Phosphinothricin acetyltransferase is a bacterial enzyme that inactivates the herbicide phosphinothricin. The site considered here spanned several of its strands and the neighbouring helices and loops, and the binder was a 72-residue miniprotein. All structures and binding outcomes were computed, and none was measured in the lab.

Target sequence: MEITQRRYPYLVIQESNAIQGFAYAGKFIGRAAYDWSCETTIYLDPAATKCGFGRMLYQELECRLQKMGIRNLYACVATPEKNDEFLTTNSADFHLHLGFSIAGEFHQCGCKFGRWYNMLWMEKRVGNHPEKASPIIPYPELYEKSAVSL

Starting binder: MKVEIKTLNLTEEEYEVIQDHIDELELVEIEDGDEVYKKYSGVSDVVDDLLSIVLNLFLAGNVEKNAVKDYD

Predicted starting complex, target first:
């Protein structure tokens, strides 16, 4: 029985045993040259109070990725051509407040529910870029003991 | 009252099921979410628990990747 554990962190934030959101990381490009970069993703319950759950969750994710040796974070954010009830700039603003900056934008590259939207790529540097970087430590190898229920 | 951040100990297979579920929910109307859930449920207890939470988050309107409406 061989079971391959997910090699990146997958985190949930709970309040009184109710999950309020989750965040995780994955490969950025999937080639060895990009091993020190990852794409990060976050989902928050929109009914959650404005008590900083998104910031807490992202900061914890970033901390764990840094301990793995990750140097760059990338987030892909959908943005509207103009604000409407389905899409606003709130997600981009959220990432800007967390220290991400805009790397680029693809225009009208997606379509959902009859509306075209842009794809904004945001980036955050979370480690140094030395001449020789140590190989990353896969997440299970770093937190294997803490991930097992005792 | 009690806020906790926890690691989910996912296998790669469980991760793929969750991602397929999320991807499909982003494309379907909310009323079809139960059909999507039934399609992916039954892999493991962890996956079933997370899939129902993901469905609830999508039903509450958090259907876009990284669509965070709260930054303070």
């Amino acid at each position: 029985m061989e079971i391959t554990q997910r090699r990146y962190p997958y985190l949930v934030i709970q309040e009184s045993n109710a999950i309020q959101g989750f965040a995780y990381a994955g490969k950025f490009i999937g080639r060895a040259a990009y091993d020190w970069s990852c794409e990060t993703t976050i989902y928050l319950d929109p009914a959650a109070t404005k008590c900083g759950f998104g910031r807490m969750l992202y900061q914890e994710l970033e901390c764990r990725l840094q301990k793995m040796g990750i140097r760059n974070l990338y987030a892909c954010v959908a943005t509207p051509e103009k604000n409407d009830e389905f899409l606003t700039t709130n997600s981009a603003d959220f990432h800007l407040h967390l220290g991400f900056s805009i790397a680029g934008e693809f225009h009208q590259c997606g379509c959902k529910f009859g509306r075209w939207y842009n794809m904004l790529w945001m980036e955050k540097r979370v480690g140094n870029h030395p001449e020789k970087a140590s190989p990353i430590i896969p997440y299970p190898e770093l937190y294997e003991k803490s991930a097992v229920s005792l | 009252m009690k806020v906790e951040i926890k690691t989910l100990n996912l296998t790669e297979e469980e991760y793929e099921v969750i991602q397929d579920h999320i991807d499909e929910l982003e494309l379907v109307e909310i009323e079809d979410g139960d059909e999507v859930y039934k399609k992916y449920s039954g892999v493991s207890d962890v996956v079933d628990d997370l899939l129902s939470i993901v469905l609830n988050l999508f039903l509450a309107g958090n259907v876009e990747k990284n669509a965070v409406k709260d930054y303070d």

The starting design was the first running best. Each mutant carried substitutions in the binder, was built on the running best, and replaced it only if predicted to do better.

The first mutant, Glu64Phe+Lys65Tyr+Asp70Phe, put aromatic rings at charged loop positions that had no lasting contact with the target. Its predicted affinity was far lower than that of the starting design. No reliable binding geometry emerged, so contacts could not explain the loss.

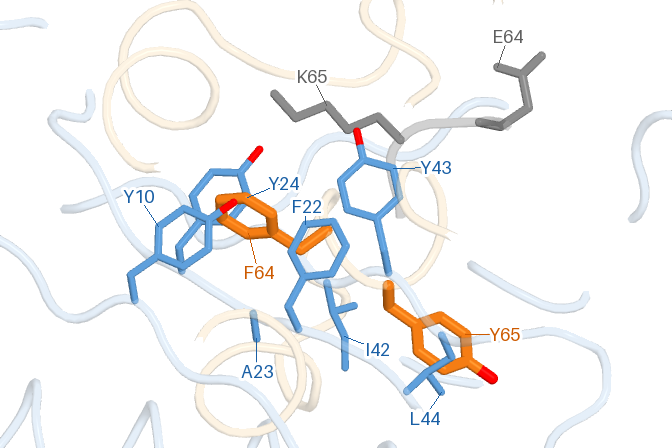
Lys65Tyr and Glu64Phe laid onto the earlier pose near target Phe22, Tyr24 and Tyr43, with old side chains gray, new ones orange and target residues blue. Only one of the repeated predictions is pictured each time, with dashes for its possible hydrogen bonds; the text counts only contacts that most of the models share.

Glu26Asp+Lys69Asn shortened an acid in the first helix that hydrogen-bonded to target Tyr43 and, through its backbone, to target Lys112. Loop residue Lys69 had no regular partner. The modelled interface was plausibly more stable, and this mutant became the running best. The binder shifted, and Asp26 traded the Tyr43 bond for a salt bridge with Lys112, while Asn69 grazed target Thr49 and Asn90. The shorter acid may have met the lysine better, though the two substitutions were not separated.

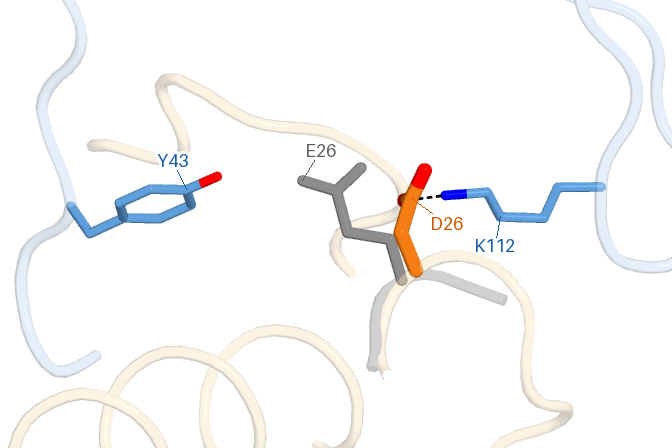
Glu26Asp with target Tyr43 and Lys112.

Next came Glu4Ser+Thr7Asp+Ala67Asp. In the binder's first strand, Glu4 paired its backbone with target Gln14, and Thr7 hydrogen-bonded to target Arg64, Tyr139 and Val148. Loop residue Ala67 brushed target Ile42 to Leu44. This variant was predicted to bind far more tightly and became the running best. Ser4 kept the pairing, and Asp67 lightly touched target Ser91. Asp7 gave up Val148 but formed a salt bridge with Arg64, kept the Tyr139 bond and lay against target Leu11 and Tyr143. That charge pairing was a plausible contributor, as were new contacts from binder Leu50, Ile53 and Phe58.

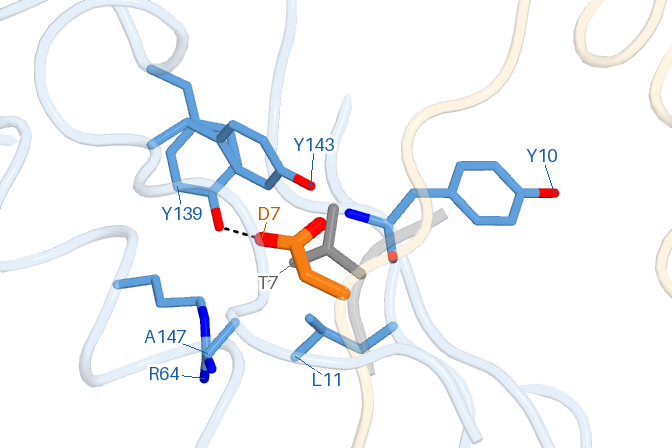
Thr7Asp among target Leu11, Arg64, Tyr139 and Tyr143.

Ile22Gln+Glu64Ile changed a helix residue resting on target Tyr43 and a loop residue now against target Ala78. Predicted affinity fell far below that of the running best. The binder moved, Gln22 lay against target Tyr24, Ile64 found no partner, and the Asp26 salt bridge disappeared. A polar side chain may have been a poorer cover for the Tyr43 ring.

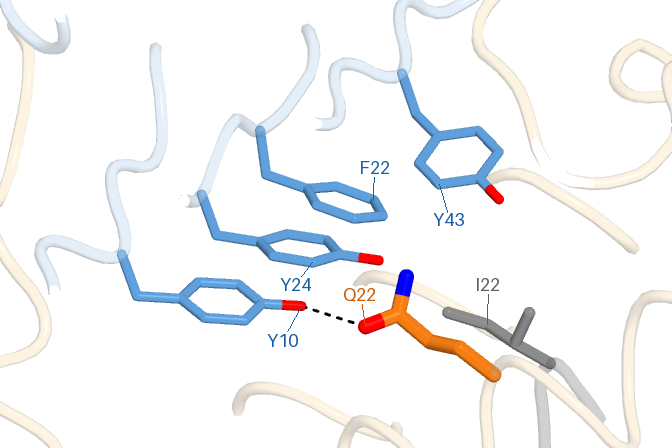
Ile22Gln near target Phe22, Tyr24 and Tyr43.

Ser4Glu+Asp26Glu+Asp67Ala restored starting residues at positions touching target Gln14, Lys112 and Ser91, respectively. The modelled interface was plausibly less stable. Glu4 kept its backbone pairing and Ala67 made only glancing contact, while Glu26 regained target Tyr43 and lost the salt bridge. This again suggested that aspartate suited Lys112 better, without isolating it.

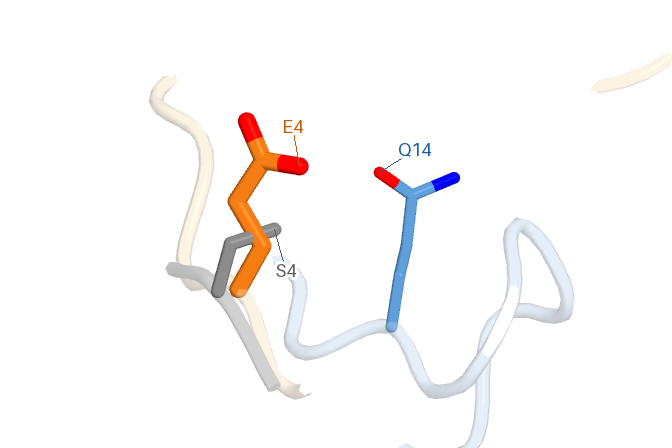
Ser4Glu beside target Gln14.

Lys65Tyr+Tyr71Phe altered the final loop, where Lys65 now formed a salt bridge with target Glu39 and Tyr71 lay against target Asp93 and Phe94. The variant was expected to bind far less tightly. In a shifted pose, Tyr65 met target Ile42 and Ser91, and Phe71 came away from the surface. Losing the charge opposite Glu39 probably contributed.

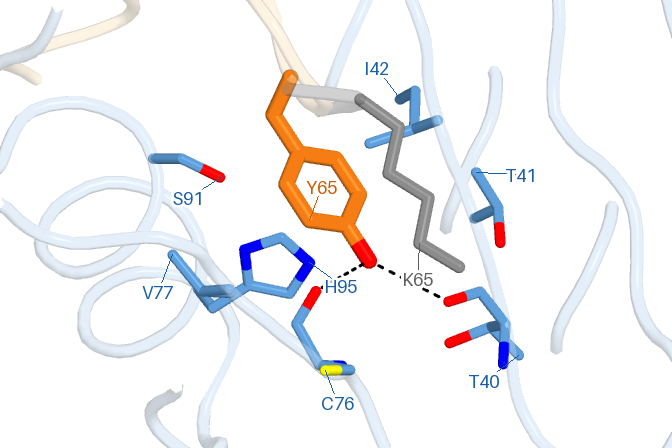
Lys65Tyr near target Thr41, Ile42 and Ser91, with the old binder laid onto the new pose.

In Ile5Phe+Asp67Asn, the strand residue Ile5 had nestled among target Leu11, Ile13, Met56, Leu57 and Glu60, whereas Asp67 only skimmed target Ser91. Computed affinity was far lower. Phe5 lost Leu11, nearby binder Val3 lost target Met56, and Asn67 made no lasting contact. The ring may have been the wrong shape for this largely hydrophobic patch.

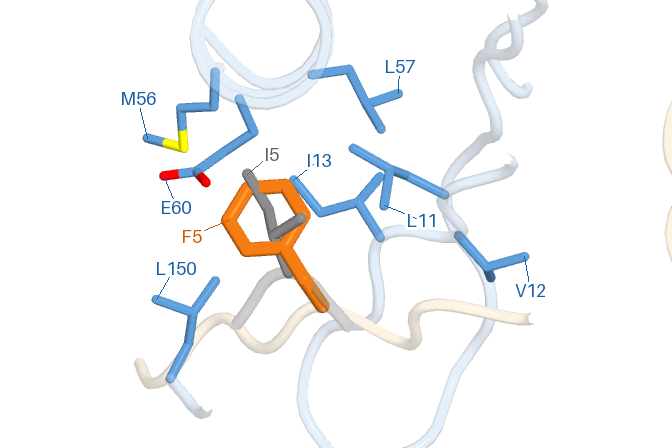
Ile5Phe among target Leu11, Ile13, Met56 and Leu57.

Leu8Phe+Leu50Val+Asp70Leu touched separate regions. Leu8 lay on target Tyr10 and Val12, Leu50 in the third helix covered target Ile19 and Phe22, and Asp70 hydrogen-bonded to the backbone of target Lys50 and Cys51. The predicted interface was plausibly much less stable. Phe8 kept its contacts, but Val50 lost Ile19, Leu70 moved to target Asp93 and Phe94, and the Asp7 salt bridge broke. Leucine cannot replace a carboxylate's hydrogen bonds, which may have explained part of the loss.

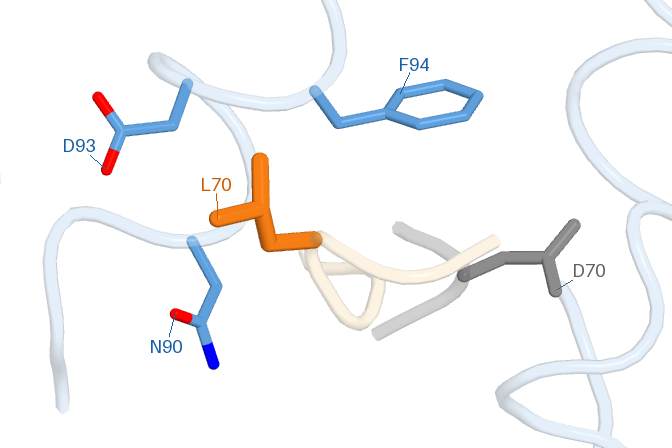
Asp70Leu near target Asn90, Asp93 and Phe94, with the old binder laid onto the new pose.

Ser4Trp+Phe58Ile enlarged the strand residue paired with target Gln14 and trimmed a helix residue lying on target Phe113. The mutant was expected to bind far more weakly. Trp4 added nothing to the backbone pairing, and Ile58 lost touch with the target, so the missing contact between aromatic rings was one possible cause.

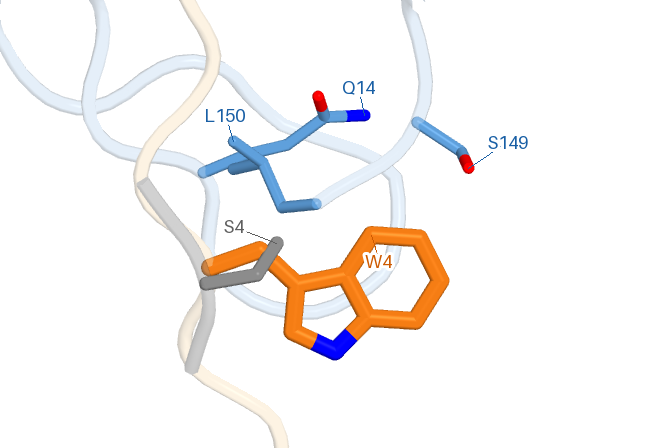
Ser4Trp near target Gln14, Ser149 and Leu150.

Ile5Leu+Leu10Ile+Ile53Arg revisited the patch under Ile5 and changed Leu10, which touched target Tyr10. In the third helix, Ile53 had spanned target Ile19 to Phe22 and Tyr43 to Asp45. Predicted affinity dropped sharply. Ile10 gained target Arg6, but Leu5 lost target Ile13 and Met56, and Arg53 held none of the old contacts. A long, charged side chain probably could not occupy that snug position.

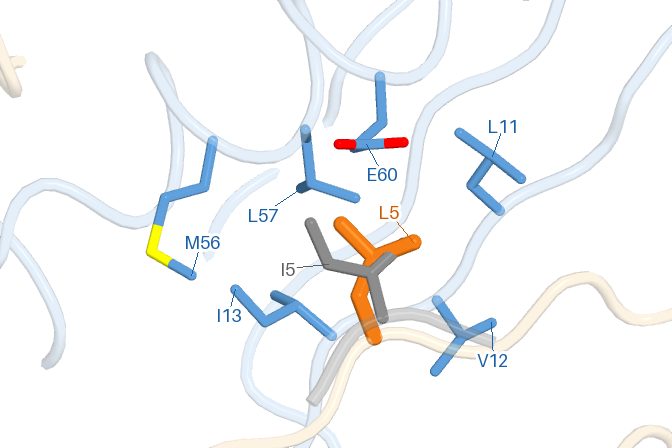
Ile5Leu among target Leu11, Ile13, Met56 and Leu57.

Asn56Ile+Glu64Leu+Asn69Arg replaced Asn56, a helix residue hydrogen-bonded to target Asp45, Glu64, which touched target Ala78, and Asn69, now hydrogen-bonded to target Asn90. The modelled interface was plausibly far less stable. Leu64 moved to target Leu87, and both hydrogen bonds gave way to fleeting contacts, suggesting that the small amides had fitted their polar partners better.

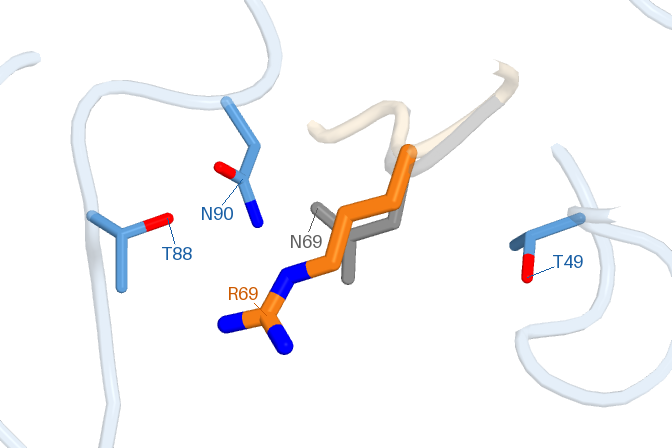
Asn69Arg near target Thr49, Thr88 and Asn90.

In Glu29Asp+Phe58Ile+Glu64Asn, loop residue Glu29 had grazed target Phe113, Phe58 had rested on it, and Glu64 had met target Ala78. The variant was predicted to bind less tightly. Asp29 and Asn64 preserved their contacts, whereas Ile58 only brushed target Lys112 and Phe113. Isoleucine again seemed a poor stand-in for the ring.

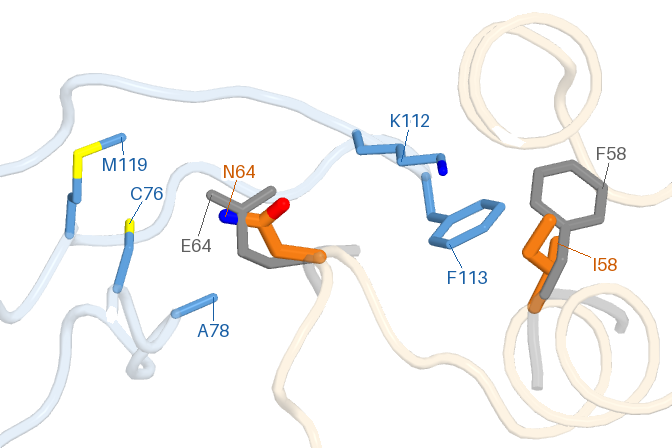
Glu64Asn and Phe58Ile near target Ala78, Lys112 and Phe113.

Lys2Ser+Gly61Ser changed a residue whose backbone bonded to target Ser16 and a glycine at the edge of target Phe113. Computed affinity was much lower. Ser2 kept its bond and Ser61 skimmed target Phe86, while binder Ile30 and Phe58 both left Phe113. The contacts at the substituted positions did little to explain this, although glycine may have allowed a backbone shape that serine disfavors.

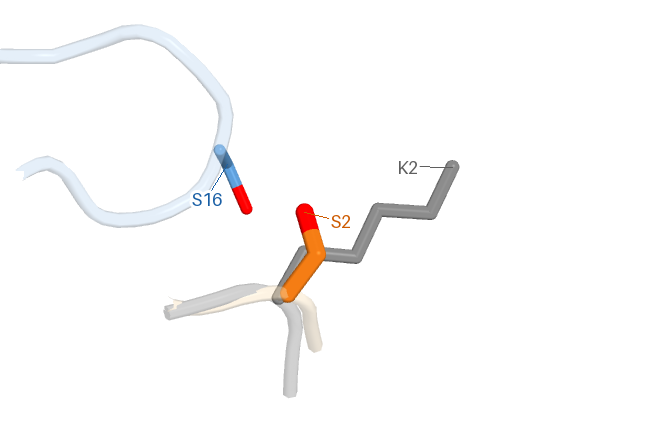
Lys2Ser beside target Ser16.

Ser4Glu+Leu8Tyr+Leu50Ile varied the residues facing target Gln14, target Tyr10 and Val12, and target Ile19 and Phe22, respectively. The predicted interface was plausibly as stable as before, and the running best stayed in place. Glu4 kept its pairing, Tyr8 exchanged Tyr10 for a hydrogen bond to Gln14, and Ile50 exchanged Ile19 for Tyr10. Gains and losses may have balanced.

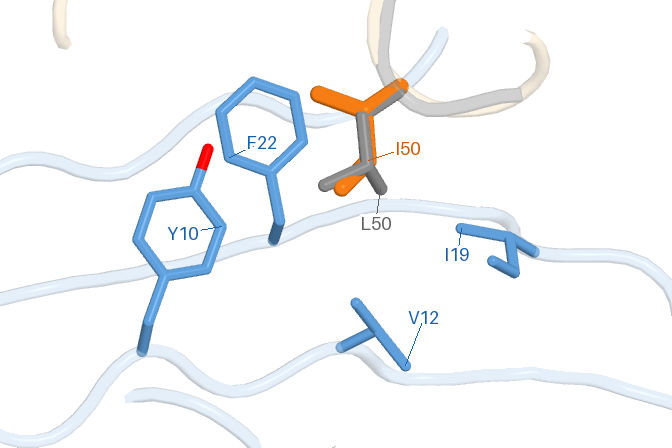
Leu50Ile among target Tyr10, Val12, Ile19 and Phe22.

Asp26Tyr+Leu27Ile+Asn56Leu replaced the partners of target Lys112 and Asp45, along with Leu27, which had no regular contact. The mutant was expected to bind far less tightly, and it could not be placed on the target reliably. Removing a salt bridge and a hydrogen bond together was a possible reason.

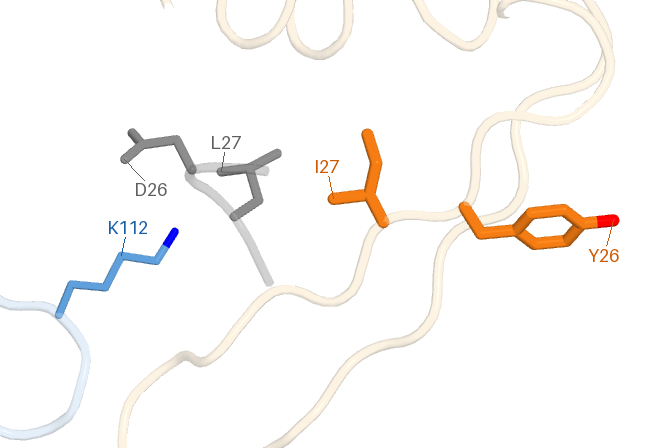
Asp26Tyr and Leu27Ile laid onto the earlier pose near target Lys112.

Asp7Leu+Tyr15Leu+Lys65Ala removed the charges paired with target Arg64 and Glu39, and a helix ring lying against target Gln5 and Tyr10. Predicted affinity was far lower, with no dependable binding geometry. The nonpolar replacements could have formed neither salt bridge, though their individual costs remained unknown.

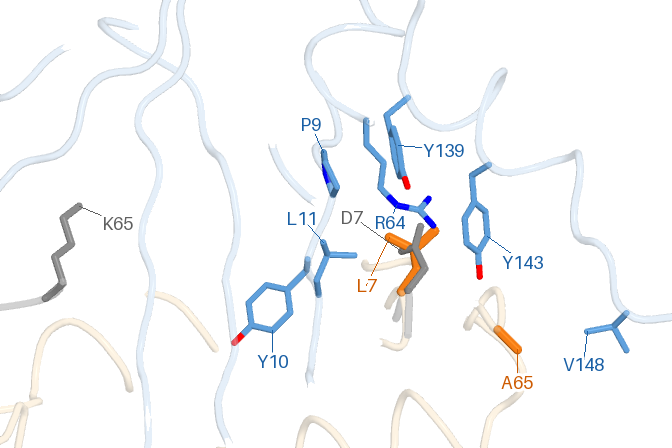
Asp7Leu and Lys65Ala, shown with target Leu11, Arg64, Tyr139 and Tyr143.

Asp26Trp+Tyr71Asn put a large ring in place of the acid facing target Lys112 and removed the ring beside target Asp93 and Phe94. The interface was predicted to be much less stable, and the binder's position was uncertain. Losing either the charge pair or the aromatic contact could have contributed.

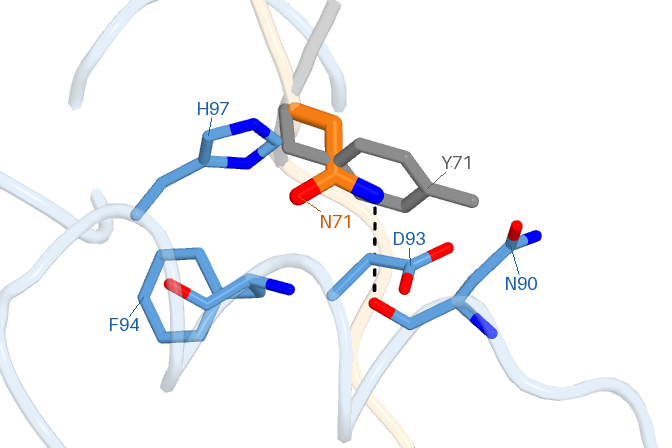
Tyr71Asn near target Asn90, Asp93, Phe94 and His97.

Asn56Trp+Asp70Gly replaced the side chains bonded to target Asp45 and to the backbone of target Lys50 and Cys51. The variant was expected to bind far more weakly. Trp56 made no lasting contact, Gly70 only brushed target Thr49 and Asn90, and binder Ile53 lost target Gly21 and Tyr43. The hydrogen bonds may have helped to seat the third helix and the final loop.

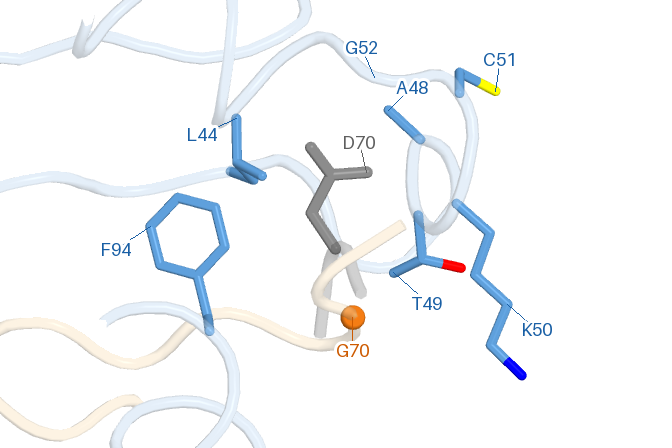
Asp70Gly near target Thr49, Lys50, Cys51 and Phe94.

Val3Ile+Asp7Thr+Asn69Lys enlarged a strand residue lying on target Ile13, Glu15, Phe53 and Met56, and reverted the partners of target Arg64 and Asn90. Computed affinity was far lower. The binder adopted a different pose, in which Ile3 retained only Ile13 and Phe53, Thr7 kept target Tyr139 and Tyr143 without the salt bridge, and Lys69 moved to target Glu60. This was consistent with Arg64 preferring an acidic partner.

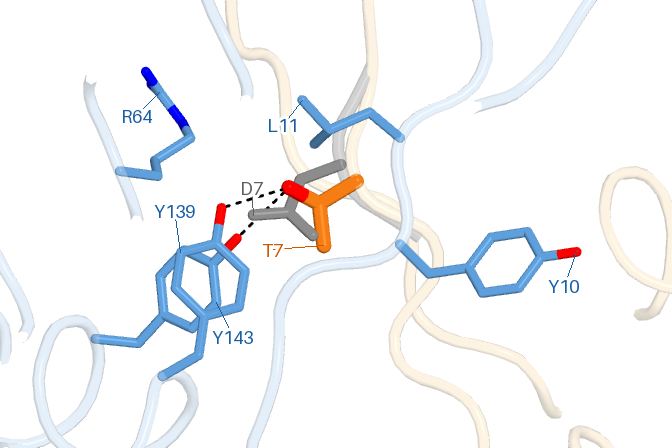
Asp7Thr among target Leu11, Arg64, Tyr139 and Tyr143.

The best design overall was therefore the third mutant, carrying Glu4Ser+Thr7Asp+Glu26Asp+Ala67Asp+Lys69Asn relative to the start. It was predicted to bind far better than the starting design, with a confidently modelled interface.

Final binder: MKVSIKDLNLTEEEYEVIQDHIDELDLVEIEDGDEVYKKYSGVSDVVDDLLSIVLNLFLAGNVEKNDVNDYD

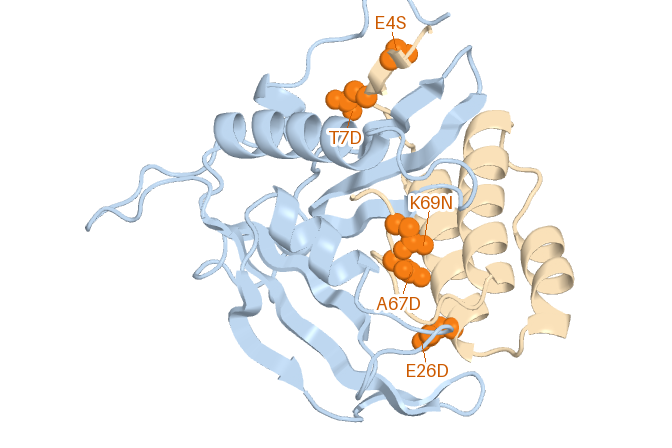
The whole final complex, with the target pale blue, the binder pale orange and side chains that differ from the start as orange spheres.

Because substitutions always came in groups, the preferences at single positions remained inferences. The predictions favored a binder strand paired by its backbone with the target's Tyr10 to Ser16 stretch, with compact, branched Val3 and Ile5 against the patch around target Ile13 and Met56. They also favored nonpolar contacts from binder Ile22 to target Tyr43, Ile53 to target Phe22 and Tyr43, Phe58 to target Phe113, and Tyr71 to target Phe94.

Around these, the favored side chains were complementary charges: binder Asp7 for target Arg64, Asp26 for target Lys112, and Lys65 for target Glu39. Short hydrogen-bonding groups completed the interface, with binder Asn56 at target Asp45, Asn69 at target Asn90, and Asp70 at the backbone of target Lys50 and Cys51. Binder positions 4, 8 and 50 tolerated one combined change. The predictions argued against replacing the polar partners with greasy or bulky residues, reshaping Ile5, and putting a charge in place of Ile53.